The target is a TetR-family transcriptional regulator from Corynebacterium, or possibly one domain of it. The site is a mostly helical surface where leucines and cysteines lie among charged side chains, with loops at its edges.

Target sequence: MSKSGLIYHFPTRHELLIDCHKLCAERWEEELIGLSGGKTAEQLSPRQRYRATLESMGKNDPLIELLMSIHSQSHPDFQEVWKDVDRRWIPDPAGEDASVVLAMVIANGLWVHDHLTGRPLPPQRRRALIDVALGHLAE

Starting nanobody (VHH): QVQLQESGGGLVQAGGSLRLSCAVSGIIVGDAWNYWYRQAPGKQRELVAIILLLDFPLYADSAKGRFTISRDNTKNTVYLQMDNLKPEDTAVYYCNAFDGDDMYWGQGTQVTVSS

Co-folded model of the target and the binder:
Amino acid sequence: MSKSGLIYHFPTRHELLIDCHKLCAERWEEELIGLSGGKTAEQLSPRQRYRATLESMGKNDPLIELLMSIHSQSHPDFQEVWKDVDRRWIPDPAGEDASVVLAMVIANGLWVHDHLTGRPLPPQRRRALIDVALGHLAE
Amino acid sequence: QVQLQESGGGLVQAGGSLRLSCAVSGIIVGDAWNYWYRQAPGKQRELVAIILLLDFPLYADSAKGRFTISRDNTKNTVYLQMDNLKPEDTAVYYCNAFDGDDMYWGQGTQVTVSS
């Protein structure tokens, strides 16, 4: 068998990491679709997309998801994998709506709080804070 | 020295099940990320599933709902349970262990699904 026709490239370290990020990002978008009654981002208003994002970020995700999100900032190729999902679900990337920015900051805090502090929020407190964030959304 | 040995492949009828094993020595599987890839003749190697730290699984579209990746830390072994097999699942299946710095590959195990 010729080398050029049958050289099967084993993934490099970088490619393994890209593959991992791709599956993580796909899993996150599947969660967002699930939180939206099975609708894709294109079928939703900007407010409905923000709602799904806030609900997703406000729940207590497994530590590995946080670590993968942080790791994605270590290289532009990883960042690009996640930006496709971000662009579909977070339509104000410039942060021009102050109420939406505040809601997103609250959601980011909820997303990382239990893992960074080691002091899990009680479930009712977590829900109340998600509801505070949702209250800042326009529409 | 790190070694990976796949087993559990074979010939199975469509709709059947197989459980692949990847026995690992030289590293602790619980400290590594473990991948399953497969390669059919004339095709590129295709990602099937990943199991991350804390036994967190990820699946490619081809595997979702039919395959389950798992790990037994007491046996230092990674598994791929394959249910509802289809002829298009015919391939050599390779396990990988990635410890953050180095990658280790097994020699592969053949899975053949007949109609």

Residues are numbered sequentially along each chain, not by an antibody scheme, and all mutations are in the binder. Every structure and binding outcome here is a prediction from modelling, not a measurement. Each variant was built on the best design so far and compared with it.

The first variant combined F56Y and D99L. In CDR2, F56 lay against target R27, P62, I64 and E65, while D99 in CDR3 made no lasting contact. Predicted binding was improved, and both mutations were kept. Y56 retained the ring's contacts and added hydrogen bonds to R27 and E65, a plausible source of the gain. L99 stayed off the target, although nearby binder D101 gained a salt bridge to target R13.

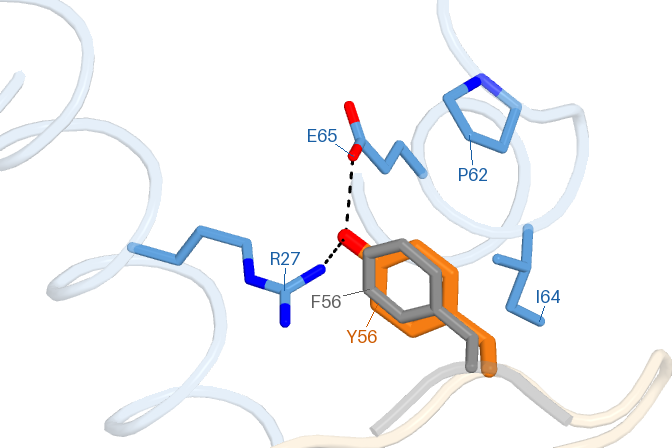
F56Y is shown with target R27, P62, I64 and E65, with the old side chain gray, the new one orange and target residues blue. Only one of the repeated predictions is pictured each time, with dashes for its possible hydrogen bonds; a bond that most other predictions lack is treated as absent in the text.

Y56W replaced that tyrosine, alongside F98W in CDR3, where phenylalanine touched target R13 and L17. The variant was predicted to bind far worse. W56 lacked the hydrogen bonds, and binder Y35 lost its bond to the target L16 backbone, suggesting that the larger rings disturbed the fit.

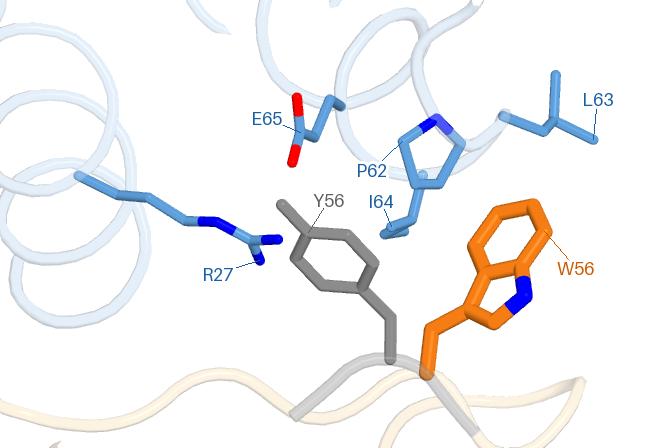
Y56W is shown with target R27, P62, L63, I64 and E65.

P57T changed a CDR2 residue with no stable contact, and M103V shortened a CDR3 side chain resting on target T12, R13 and L16. This pair outperformed in silico and was carried forward. V103 still reached R13 and L16, and T57 showed no steady contact at this stage, so the contacts do not explain the gain.

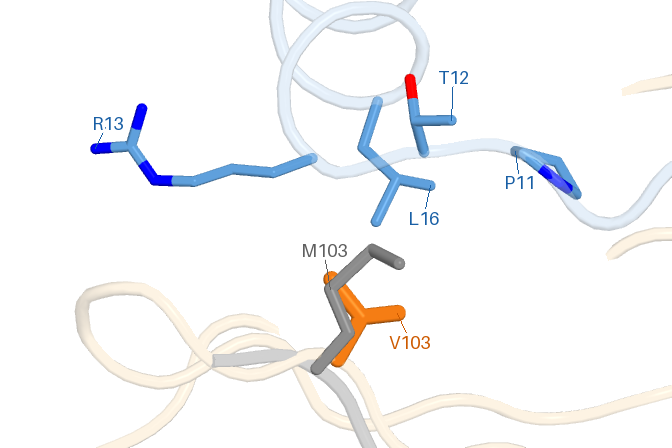
M103V is shown with target P11, T12, R13 and L16.

I50T altered a CDR2 contact with target C20 and L23, while Y56L removed the ring bonded to target R27 and E65. Predicted binding was greatly reduced. The complex could not be modelled with confidence, so any explanation is tentative, but threonine offers less nonpolar surface and leucine has no hydroxyl.

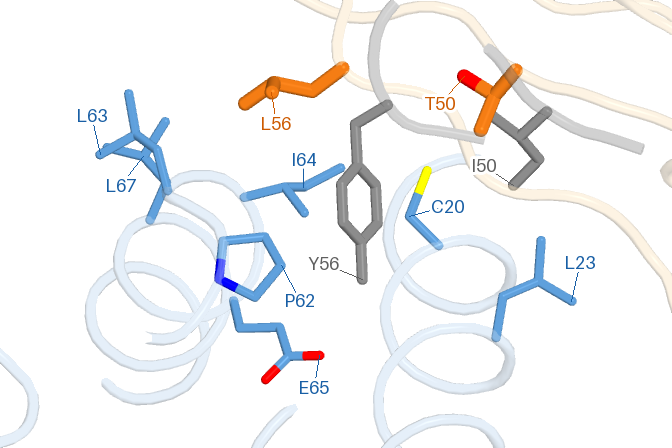
Y56L and I50T are shown with target C20, L23, P62, I64 and E65.

W33R replaced the CDR1 tryptophan covering target L17, C20 and M68, and N96Y enlarged a CDR3 residue that grazed target L16. The combination was predicted to be deleterious. Y96 reached target P11 as binder W105 lost it, and R33 found no stable partner, probably because a charged group suits that nonpolar patch poorly.

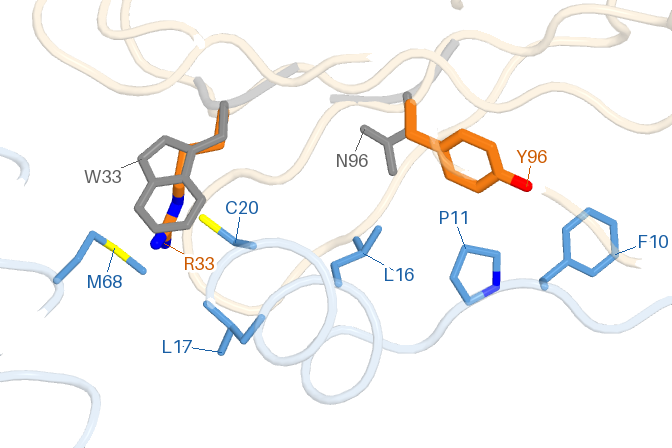
W33R and N96Y are shown with target P11, L16, L17, C20 and M68.

In CDR2, L52V shortened a side chain touching target C20 and I64, and Y59W enlarged one that brushed target L23. The variant underperformed in silico. W59 remained peripheral, and V52 reached only I64, suggesting that leucine's length helps it span the two target helices.

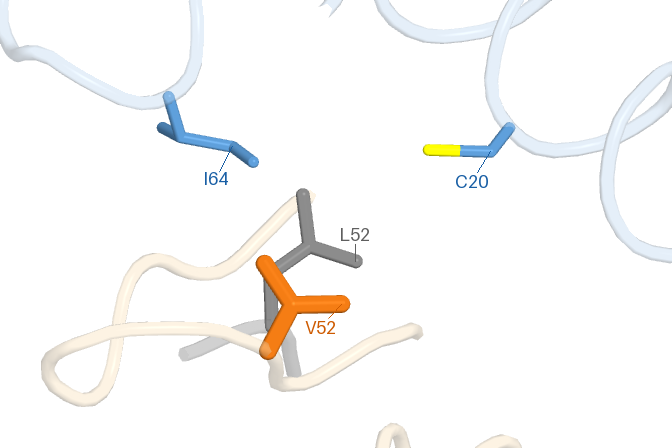
L52V is shown with target C20 and I64.

Y56D exchanged the tyrosine bonded to target R27 and E65 for an acid, while F98S removed the ring against target R13, L16 and L17. The design was predicted to bind much worse. D56 formed a salt bridge with R27 but left P62 and E65, and S98 hardly reached the target. Binder Y35 and D101 also lost their polar links, so the new charge pair apparently could not compensate.

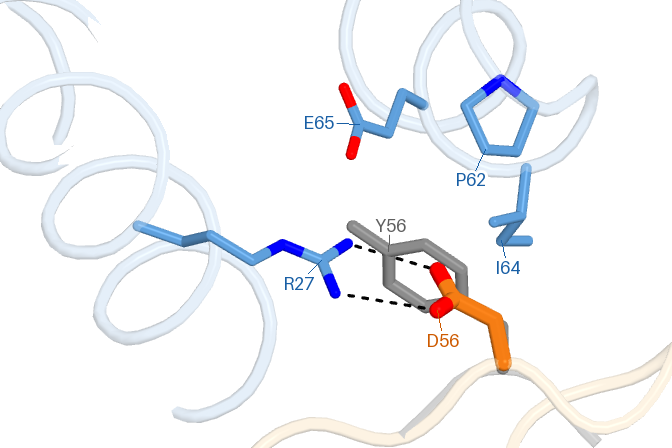
Y56D is shown with target R27, P62, I64 and E65.

Y59E changed the light contact with target L23, and D101Q neutralized the partner of target R13. Predicted binding was essentially unchanged, and the pair was not adopted. E59 gained a salt bridge to target R27, while Q101 merely rested against R13. The effects may have cancelled, or both may have been small.

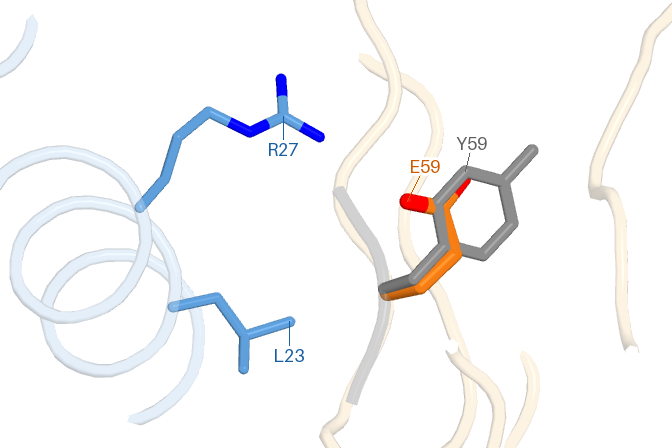
Y59E is shown with target L23 and R27.

N96T, at the fringe of target L16, was paired with F98S, again removing the ring beside target R13, L16 and L17. Predicted binding fell sharply. Both new residues only skimmed L16, and the Y35 hydrogen bond and D101 salt bridge vanished. Both serine variants shared these losses, suggesting that position 98 supports the surrounding interface.

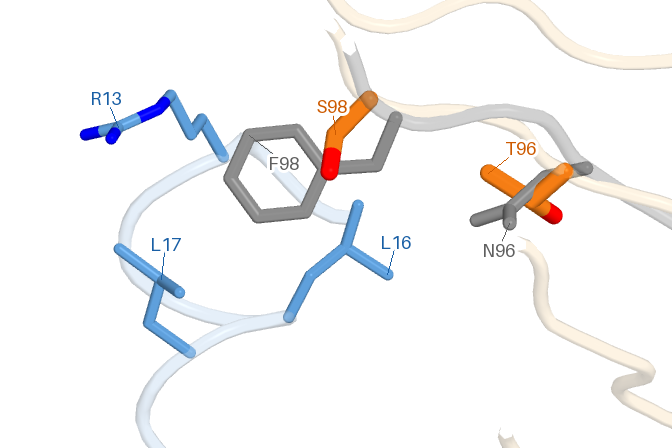
F98S and N96T are shown with target R13, L16 and L17.

Y35E, L58F and N96K came together. CDR1's Y35 had bonded to the target L16 backbone, CDR2's L58 had lain along target L23, C24 and R27, and N96 had grazed L16. The set was predicted to be strongly deleterious. No reliable binding arrangement emerged, though placing two charges beside a leucine may have been costly.

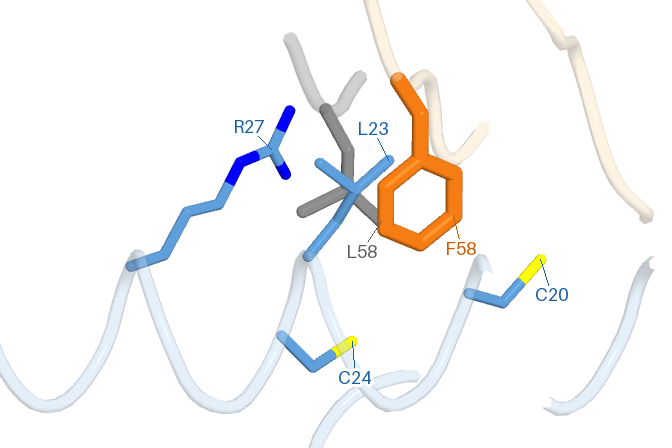
L58F is shown with target C20, L23, C24 and R27.

L54G changed a CDR2 residue that stayed off the target, F98V shrank the side chain against target R13, L16 and L17, and D101E lengthened the acid paired with R13. The variant was predicted to bind better and became the best design so far. V98 touched only L16, and E101 kept the salt bridge. Binder W33, L52 and N96 gained contact with target H71, M68 and L16, respectively. A compact nonpolar residue at 98 may have allowed closer seating, but no mutation was tested alone.

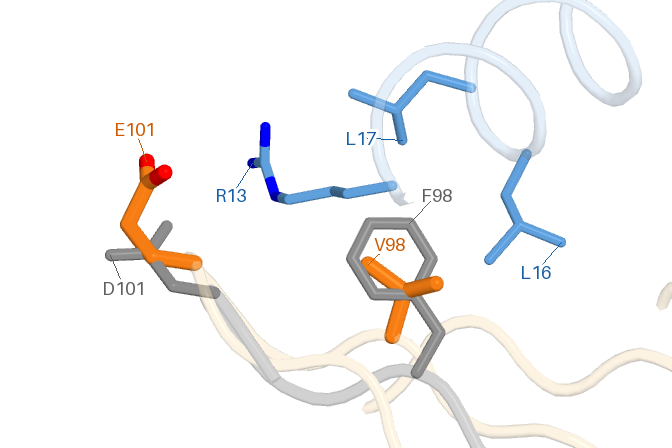
F98V and D101E are shown with target R13, L16 and L17.

L53D put a charge at a CDR2 contact with target I64, Y56L removed the hydroxyl serving target R27 and E65, and V98Y enlarged the residue on target L16. Predicted binding was reduced. Y98 hydrogen-bonded to target R13, but L56 lost the tyrosine's bonds, and binder T57 lost a backbone bond it had by then formed with R27. An acid beside I64 was probably also unhelpful.

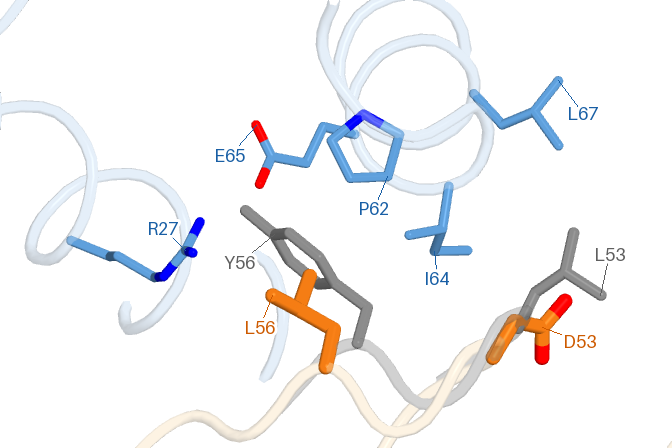
Y56L and L53D are shown with target R27, P62, I64, E65 and L67.

Y35W replaced the tyrosine bonded to the target L16 backbone, and I50P the isoleucine against target C20 and L23. The pair underperformed badly in silico. Both still made nonpolar contacts, but the hydrogen bond disappeared and binder W33 lost target C20 and H71. Proline may also have strained its strand.

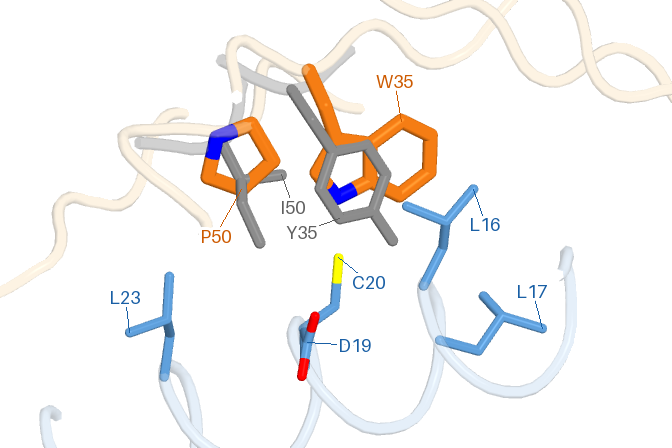
Y35W and I50P are shown with target L16, C20 and L23.

W33R, removing the ring across target L17, C20, M68 and H71, was combined with V98Y at target L16. The variant was predicted to bind worse. R33 again had no lasting contact. Y98 bonded to target R13, but binder L52, L53 and N96 each lost a contact, consistent with a looser fit.

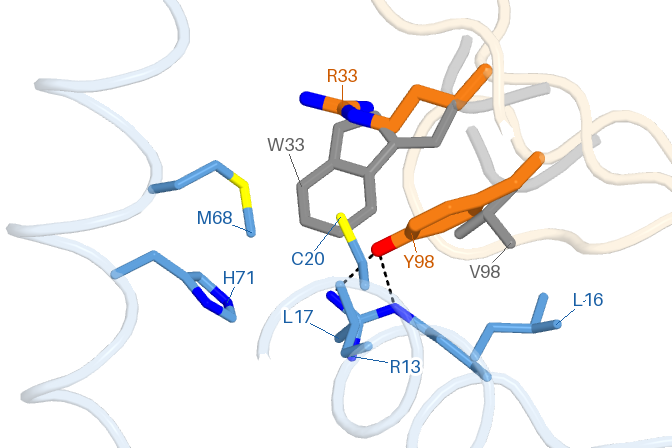
V98Y and W33R are shown with target R13, L16, L17, C20, M68 and H71.

Y35M and Y56K replaced the tyrosines bonded to target L16 and to target R27 and E65, while L58M changed the leucine along target L23, C24 and R27. Predicted binding was much reduced. K56 formed a salt bridge with E65, but both tyrosines' hydrogen bonds were gone and M58 no longer reached R27. Flexible chains probably held these surfaces less well.

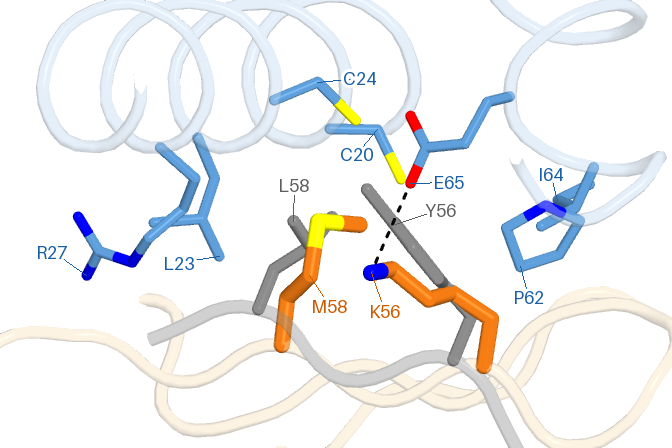
Y56K and L58M are shown with target L23, C24, R27, P62, I64 and E65.

W33V shrank the residue spanning target L17, C20, M68 and H71, and L53G removed the side chain against target I64. These mutations were together predicted to be deleterious. V33 lost touch with the target and G53 only grazed I64, suggesting that position 33 needs size as well as nonpolar character.

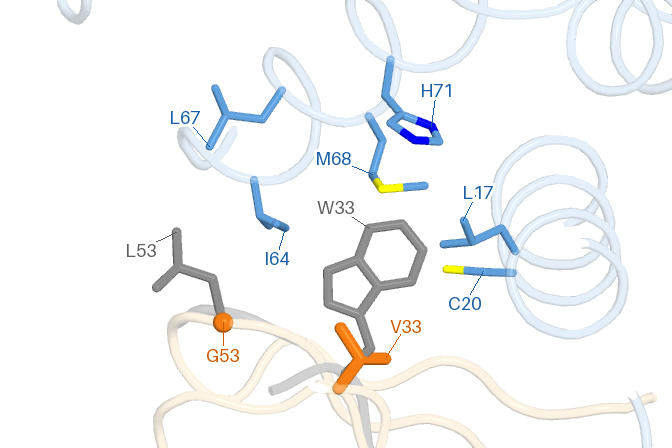
W33V and L53G are shown with target L17, C20, I64, M68 and H71.

Y56H changed the ring bonded to target R27 and E65, Y59L the marginal contact with target L23, and E101K the acid paired with target R13. The design underperformed in silico. H56 kept only the R27 hydrogen bond, and L59 remained marginal. K101 lost the salt bridge and may have been repelled by R13.

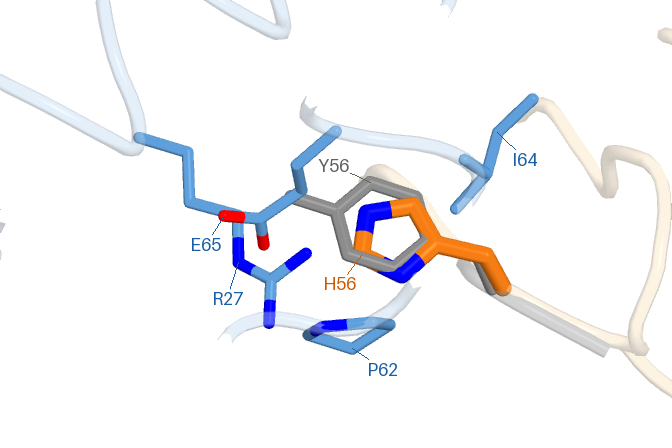
Y56H is shown with target R27, P62, I64 and E65.

Y35N, L52E and Y59R replaced, respectively, the tyrosine on target L16, the leucine against target C20, I64 and M68, and the tyrosine skimming target L23. The variant was predicted to bind far worse. The nanobody shifted, N35 and E52 made no stable contacts, and binder Y56 lost its bond to target R27. These polar replacements probably could not hold the nonpolar centre.

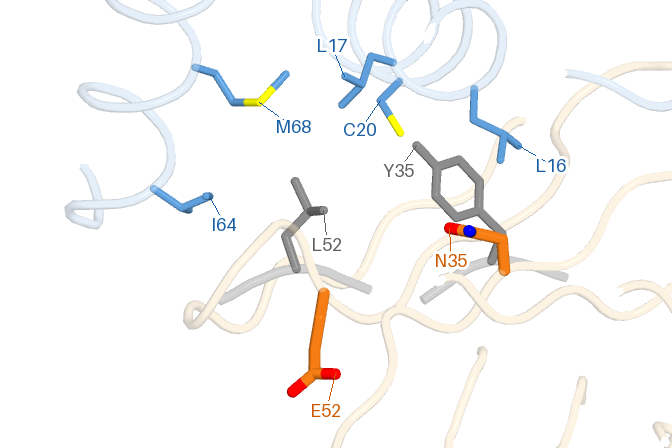
Y35N and L52E are shown with target L16, L17, C20, I64 and M68.

The best design overall carried L54G, F56Y, P57T, F98V, D99L, D101E and M103V. It was predicted to bind far better than the starting nanobody, with a confidently modelled interface.

Final sequence: QVQLQESGGGLVQAGGSLRLSCAVSGIIVGDAWNYWYRQAPGKQRELVAIILLGDYTLYADSAKGRFTISRDNTKNTVYLQMDNLKPEDTAVYYCNAVLGEDVYWGQGTQVTVSS

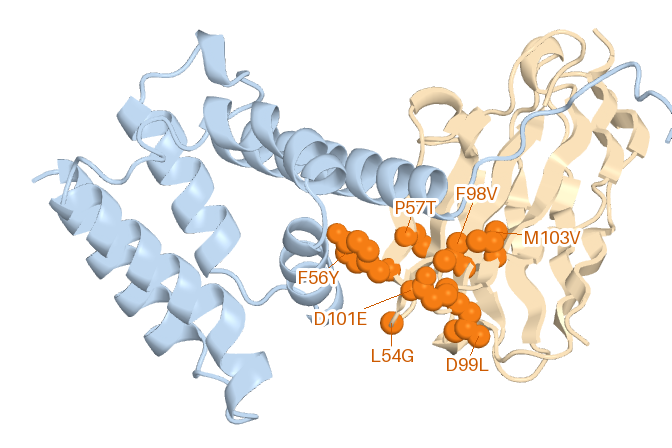
The final complex is shown with the target pale blue, the binder pale orange and the side chains that differ from the start as orange spheres.

The predictions favor broad nonpolar coverage of target L16, L17, C20, L23, I64 and M68, supplied by a large aromatic at binder position 33 and aliphatic residues at 50, 52, 53 and 58. They favor tyrosine at 35 and 56, where a ring provides packing and a hydroxyl reaches the target L16 backbone or R27 and E65. Near target R13 and L16, the preferred combination was valine at 98 and 103 with an acid at 101. Framework Y37, R45, L47, K64 and W105 also contacted the target but were never varied.

Because mutations always came in groups, these preferences are inferences. The predictions argue against charges on the nonpolar centre, against shrinking W33 or L52, and against serine or rings bulkier than phenylalanine at 98. They also disfavor trading either tyrosine's combined packing and hydrogen bonding for extra bulk or a lone salt bridge.